# Mutational analysis of a nanobody against a TipAS domain protein

The target is a TipAS antibiotic-recognition domain-containing protein from Lachnospiraceae.

Target sequence: MIRQIIYDDNFDLLAALEEHLRALEDQKTHVDALIALVTKSILTLKGETTMNDKEKFETFKEDIIRRHEEQYGAEVREKYGDEGIDEAHRKIRNMSESDYERFKDLSDEIRKCLEKAVRAGISCDSEEARRIVTLHKDWLCMTWKEYTKAAHQAVASTYISDERFRLYYDRNVSGCAEFLEKAIRCYTGAAE

Starting nanobody, numbered sequentially rather than by an antibody scheme: QVQLQESGGGLVQAGGSLRLSCAASGSILSLDPMGWYRQAPGKQRELVAAISSRGGTRYANSVKGRFTISRDNAANTVYLQMNSLKPEDTAVYYCNVEIMFIFFPYIDYWGQGTQVTVSS

Here is the predicted structure of the unmutated complex.
């Protein structure tokens, strides 16, 4: 009975088990890499070795993920689902130093563009507002598994409801978080 | 949580030097982006200098060549060496760190500020 089920011509079952094994092997490879990084971090703290810039960056990425999981993992997983969060972690782990620099630079560019738009009194349905929303979408897609307009609207609403995120966008010019949220709603088709 | 404590401000004659320090504690990583900002009375807060995760530095045009930002990761401290100070450098100087969240923008943490006054 069990032997026949396993060796039956059910190609879907065999393919499913093979895919699961591949996923487990990928997890093992990741865990092994983490052990190596932690091991070297311990030796560095003891003064027995040093990390090069590549190793410091790999440790930094893992520390970002760990800090986020510890502080917000349960909340974010409940709100956005485990699969989306796990993919975001994978994308962060796969960022090169130049990818991460681009990620940070794009975040800064978005804020600079918002500041210019708000200072100039530009409408949230303007061509410049549409360009800013496109930059923001590109920035989100660097960590998101899948982009949807509904998800974009949901994230944007947190920029006006969570003071920490509002203050990031409003760092230099008040109203930037509100402008961004309105522009996203205009661009994605939601009424204000 | 993250706490930032600035020190090293004070009164100095034009042409003089000061070194500001910002000690960071809490959930901060050695490669989190950090920077110095300043705000003069009646003006908006402006970037003075920033140091990126890769150690790249960036300066406002008004301070290039006079100010140097540096970081001591072992002490979780960022510094601003200010040379050839001018009266227009008079301001409250704030330390900042940006903490990355997944799915959300970075979050800013700010120190309380330290006063720098440059007399003519």
């Amino acid at each position: 009975m069990i032997r026949q089920i396993i060796y039956d011509d059910n190609f879907d079952l065999l393919a499913a088990l093979e895919e699961h094994l591949r996923a487990l092997e990928d997890q093992k490879t990741h865990v092994d890499a983490l052990i190596a990084l932690v091991t070297k971090s311990i030796l560095t703290l003891k003064g027995e070795t040093t990390m090069n810039d590549k190793e410091k960056f790999e440790t930094f990425k893992e520390d970002i993920i760990r800090r986020h999981e510890e502080q917000y993992g349960a909340e974010v997983r409940e709100k956005y689902g485990d699969e989306g969060i796990d993919e975001a972690h994978r994308k962060i782990r796969n960022m090169s130093e130049s990818d991460y620099e681009r990620f940070k630079d794009l975040s800064d560019e978005i804020r600079k563009c918002l500041e210019k738009a708000v200072r100039a009194g530009i409408s949230c349905d303007s061509e410049e507002a549409r360009r800013i929303v496109t930059l923001h979408k590109d920035w989100l897609c660097m960590t998101w598994k899948e982009y949807t307009k509904a998800a974009h609207q949901a994230v944007a609403s947190t920029y006006i409801s969570d003071e920490r995120f509002r203050l990031y966008y409003d760092r230099n010019v008040s109203g930037c978080a509100e402008f961004l949220e309105k522009a996203i709603r205009c661009y994605t088709g939601a009424a204000e | 949580q993250v706490q930032l404590q600035e020190s090293g401000g004070g009164l100095v004659q034009a042409g003089g030097s000061l070194r500001l320090s910002c000690a960071a504690s809490g959930s901060i990583l050695s490669l989190d982006p950090m920077g110095w900002y300043r705000q003069a009375p009646g003006k908006q807060r402006e970037l003075v200098a920033a140091i990126s995760s890769r150690g790249g530095t960036r300066y406002a045009n008004s301070v290039k060549g006079r100010f140097t930002i540096s970081r001591d990761n072992a002490a979780n401290t960022v510094y601003l060496q200010m040379n050839s100070l001018k009266p227009e450098d008079t301001a409250v100087y704030y330390c900042n760190v940006e903490i990355m969240f997944i799915f959300f923008p970075y979050i800013d943490y700010w120190g309380q500020g330290t006063q720098v006054t440059v007399s003519s």

All structures and effects on binding reported here are computed, not measured.

(1) The first variant combines R54D and I99M. In the starting design, the initial reference, R54 in CDR2 forms salt bridges with target E97 and E101, and I99 in CDR3 rests against target R67. The computed interface is likely far worse than that of the reference, and neither mutation is kept. No reliable pose emerges. Aspartate plausibly repels the two glutamates, but its effect cannot be separated from that of I99M.

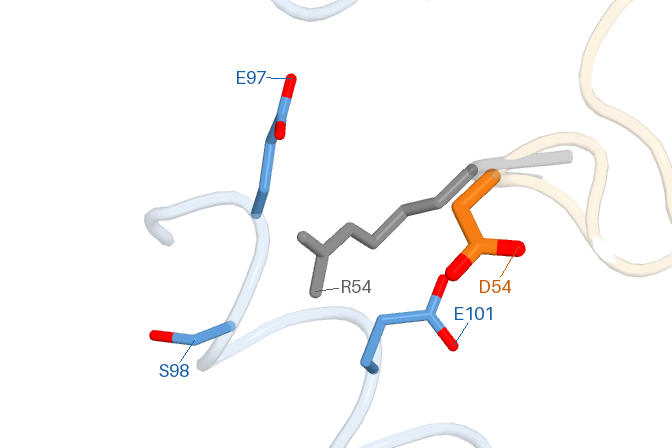
R54D beside target E97, S98 and E101, with the old side chain gray, the new one orange and target residues blue. Only one of the repeated predictions is pictured each time, with dashes for its possible hydrogen bonds; the discussion ignores those that don't recur across predictions.

(2) S27N is paired with N96P. Binder S27 in CDR1 hydrogen-bonds to target R67 and Q71, while N96 in CDR3 only grazes target R171. The variant shows greatly reduced predicted binding and is dropped. Its placement on the target is uncertain. Proline may distort the base of CDR3, although S27N could also contribute.

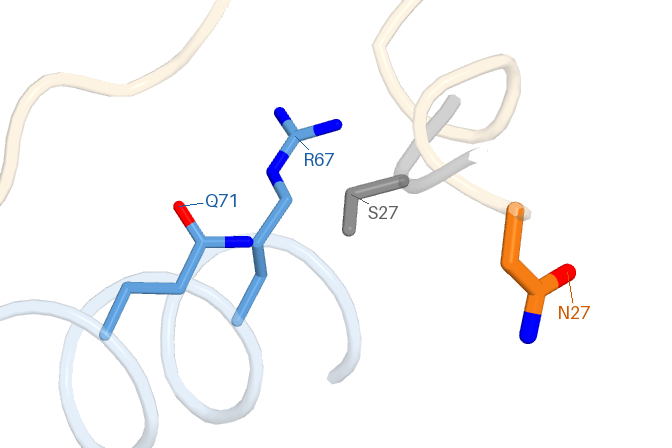
S27N near target R67 and Q71, with the variant superposed on the reference pose.

(3) L29N replaces a CDR1 leucine that lies against target F60, D63, I64 and R67. According to the prediction, this variant binds worse than the reference, which stands. The pose shifts, and N29 makes only a backbone hydrogen bond to target R67. A small polar amide probably covers this partly hydrophobic helical surface less well than leucine.

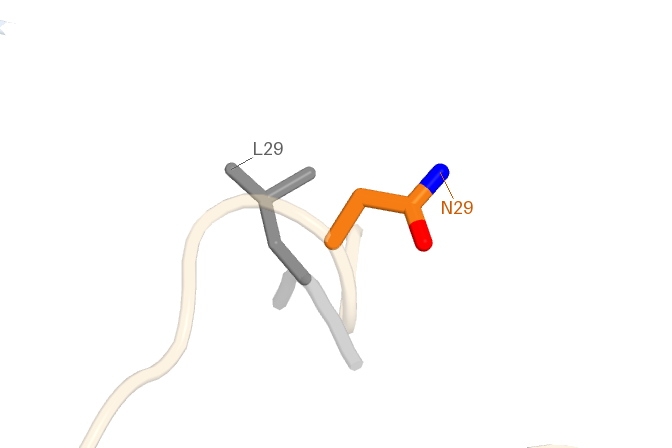
L29N, with the reference binder superposed on the new pose and no target residue near enough to draw.

(4) S53R and F101Y alter a CDR2 serine touching target Y100 and a CDR3 phenylalanine touching target H68 and Y72. With these mutations, the modelled association seems to deteriorate sharply, and both are discarded. There is no dependable pose to explain the result. Either the bulky arginine or the added hydroxyl could crowd the interface.

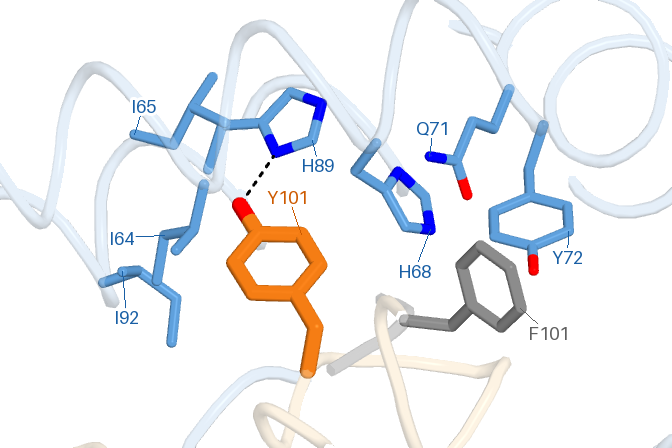
F101Y among target residues including H68, Y72 and I92.

(5) L29H accompanies I102K. Binder L29 contacts target F60, D63, I64 and R67, and I102 in CDR3 contacts target H68 and I92. Affinity is expected to stay about the same, so the reference is retained. In a different pose, H29 hydrogen-bonds to target R67, while K102 lies along target Y72 and V76 and forms a salt bridge with E75. These contacts may offset the lost hydrophobic packing.

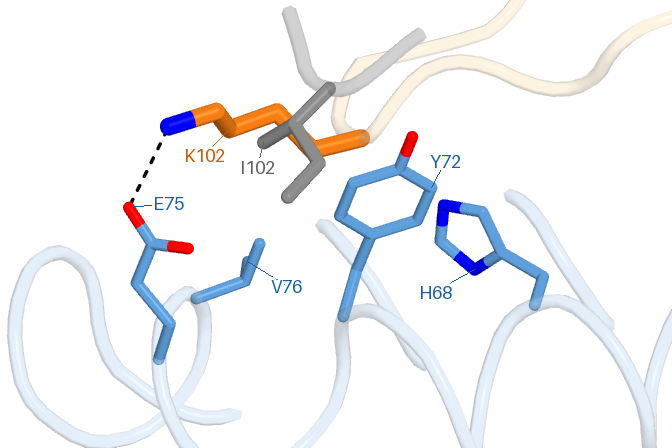
I102K with target H68, Y72, E75 and V76, the reference binder superposed on the new pose.

(6) R58H changes a CDR2 arginine that forms a salt bridge with target D108. Introducing it brings a large decline in predicted binding, and it is not kept. The binder shifts, setting H58 against target F57, F60, E97 and Y100, while binder S27 and L29 lose contacts. The new packing apparently fails to repay the loss of the salt bridge and these CDR1 interactions.

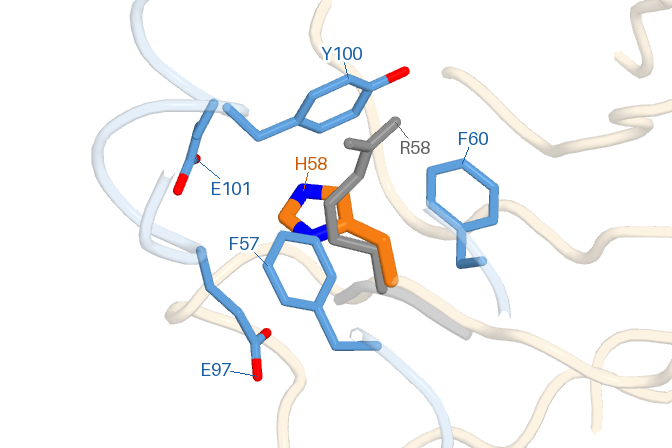
R58H with target F57, F60, E97, Y100 and E101, the reference binder superposed on the new pose.

(7) N96P is now combined with Y106F. Binder N96 lightly brushes target R171, while Y106 in CDR3 hydrogen-bonds to target Y100 and contacts target F103, K104, S107 and Y168. The computed interface is likely much poorer, leaving the reference unchanged. The complex cannot be modelled with confidence. Both variants containing N96P behave this way, which casts suspicion on the proline without isolating it.

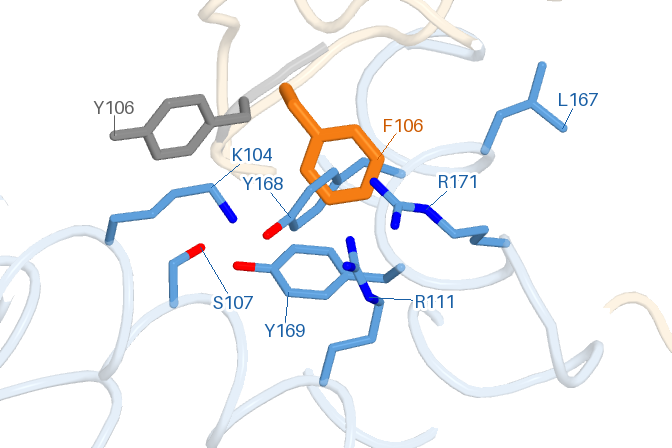
Y106F near target K104, S107 and Y168, with the variant superposed on the reference pose.

(8) M100F and F104N both fall in CDR3, where M100 sits against target I64, I92 and F103, and F104 against target F165. The variant shows improved predicted binding and becomes the reference. F100 keeps the methionine's partners and adds target H68. N104 hydrogen-bonds to target T158 and contacts Y159 and F165. The pose also shifts, so that binder P33 meets target F60 as L29 leaves it. Fuller hydrophobic packing and the new hydrogen bond may both help, but their contributions are unresolved.

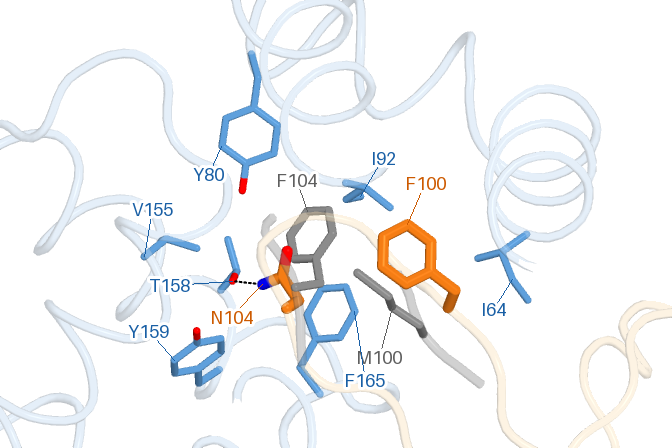
M100F and F104N with target residues including I64, I92, T158, Y159 and F165.

(9) S52G and I107L are made in this new reference, where S52 in CDR2 touches target F60 and hydrogen-bonds to D63, and I107 in CDR3 touches target L167. The prediction is that this variant binds worse, and it is set aside. G52 retains only marginal contact, while L107 lies against target R164 and F165 instead. Loss of the serine's hydrogen bond is a plausible cause, though the leucine may share responsibility.

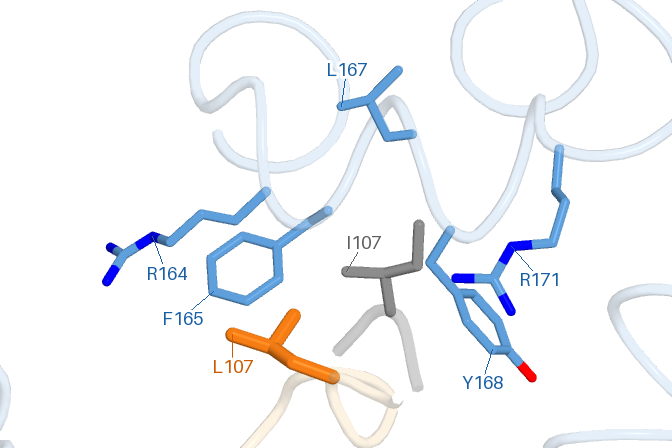
I107L near target residues including R164, F165 and L167.

(10) F103I replaces a CDR3 ring surrounded by target Y80, I85, A88, T143 and W144; the residue also makes a backbone hydrogen bond to target Y159. With this mutation, the modelled association seems to weaken greatly, so phenylalanine stays. I103 keeps only target Y80, I85 and W144. The smaller, branched side chain probably underfills this aromatic-lined pocket.

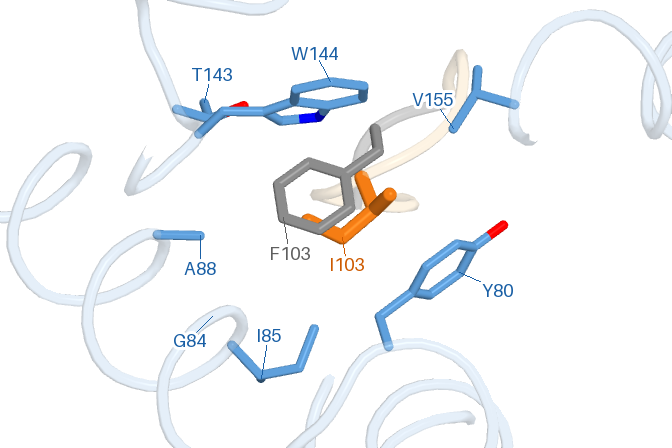
F103I among target residues including Y80, I85, A88, T143 and W144.

(11) E98D and I102D place two aspartates in CDR3. Binder E98 forms a salt bridge with target K104, and I102 contacts target H68, V76, A88 and T143. Affinity is expected to fall steeply, and neither mutation is retained. In a shifted pose, D98 preserves the salt bridge, but D102 sits against target Y80 and F165, close to D162. Burying a carboxylate near another negative charge is a likely penalty, although the pair does not isolate it.

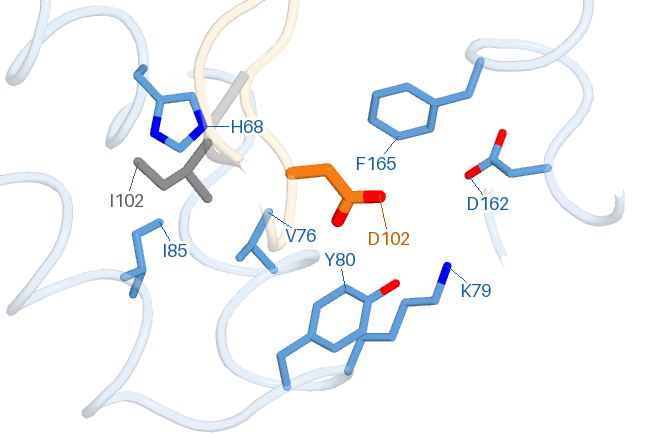
I102D with target residues including H68, V76, Y80, D162 and F165.

(12) F101G removes a CDR3 side chain that contacts target Y72, E75, V76, R164 and F165. The result is a large drop in predicted binding, and the reference stands. G101 makes no lasting contact, and the binder shifts. The ring probably braces two helical stretches of the target, which glycine cannot reach.

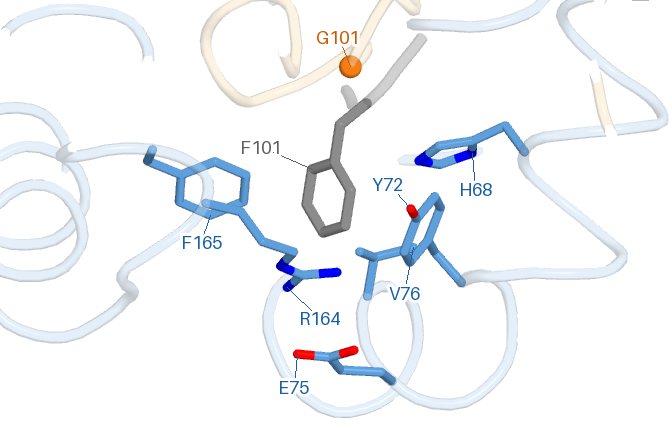
F101G with target H68, Y72, E75, V76, R164 and F165.

(13) P33T changes a CDR1 proline resting on target F60 and I64. The computed interface is likely better than that of the reference, and the mutation is carried forward. T33 touches only target F60, so its own contacts do not explain the gain. Binder D32 no longer lies near target D63, suggesting that replacing proline lets the loop relieve a charge repulsion.

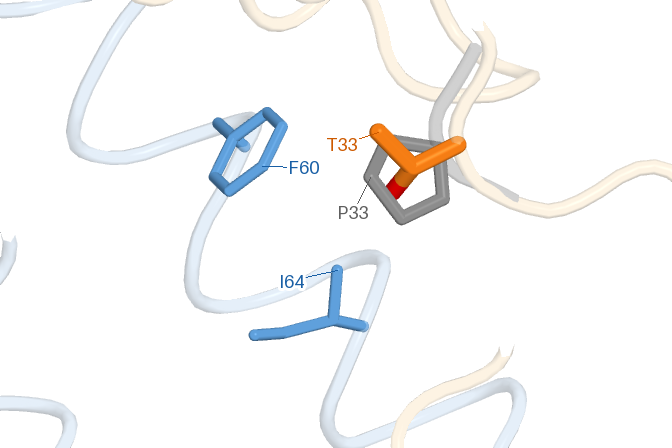
P33T beside target F60 and I64.

(14) R58Y is combined with I102V. Binder R58 now lies on target F57, F60 and Y100 and forms a salt bridge with E101, while I102 contacts target H68, V76, I85 and A88. The variant shows stronger predicted binding and becomes the reference. Y58 covers target F57, F60, E97, Y100 and E101, and V102 keeps target H68 and V76. Binder R45 also gains a salt bridge with target D108. Tyrosine may suit this aromatic patch, but neither mutation is tested alone. Histidine reached the same patch in variant 6 and fared poorly, so the type of ring or the surrounding mutations probably matter.

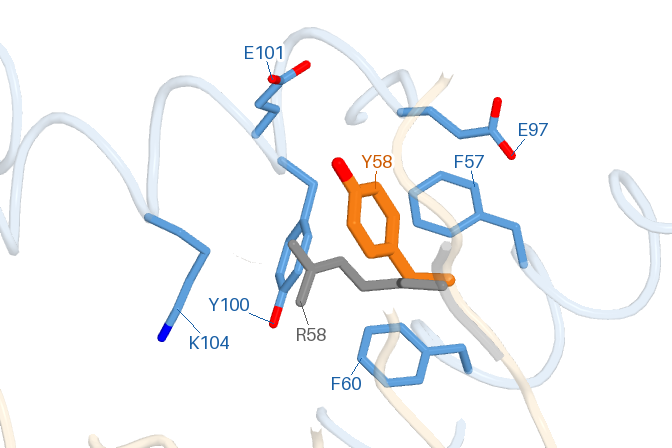
R58Y with target F57, F60, E97, Y100, E101 and K104.

(15) S52N and R54K both alter CDR2. Binder S52 touches target F60 and hydrogen-bonds to D63, while R54 lies against target D63 and the like-charged R66. According to the prediction, the variant binds far worse than the reference, and it is not adopted. No trustworthy pose is available. Asparagine may fit poorly where serine sits, but an effect of lysine cannot be excluded.

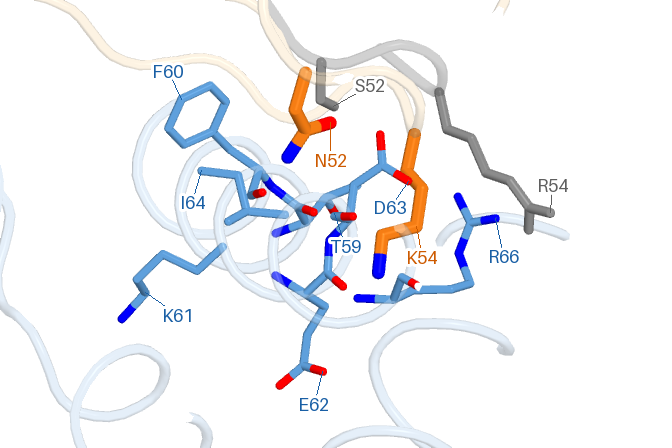
S52N and R54K near target F60, D63 and R66, with the variant superposed on the reference pose.

The best design is variant 14, which carries P33T, R58Y, M100F, I102V and F104N. Its interface is modelled with confidence, and it is predicted to bind far better than the starting nanobody.

Final sequence: QVQLQESGGGLVQAGGSLRLSCAASGSILSLDTMGWYRQAPGKQRELVAAISSRGGTYYANSVKGRFTISRDNAANTVYLQMNSLKPEDTAVYYCNVEIFFVFNPYIDYWGQGTQVTVSS

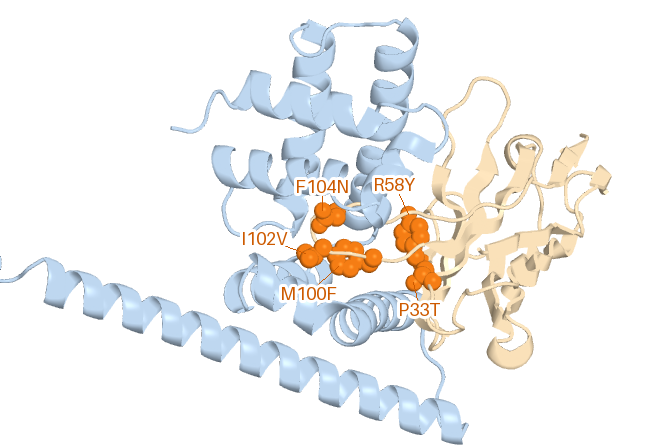
The final complex, with the target pale blue, the binder pale orange and side chains that differ from the start as orange spheres.

Against this target, the predictions favor a largely hydrophobic CDR3 set among the helices. Binder F100 covers target I64, H68 and I92, binder F101 spans target Y72 and F165, and binder F103 occupies the pocket at target Y80 and W144. Single mutations support the rings at 101 and 103 most directly. Beside them, the preferred design has a small aliphatic residue at 102 and an amide at 104 that hydrogen-bonds to target T158.

A second patch, around target F60, is served by binder threonine 33, tyrosine 58 and serine 52, which also hydrogen-bonds to target D63. Salt bridges complete the interface, joining binder D32 to target R67, binder E98 to target K104, and binder D108 to target R111 and R171.

The predictions disfavor glycine at binder position 101, isoleucine at 103 and, in the starting background, asparagine at 29 or histidine at 58. On the weaker evidence of paired mutations, they also argue against proline at 96, replacing serine 52, and placing aspartate at 54 or 102 near the target's acidic residues.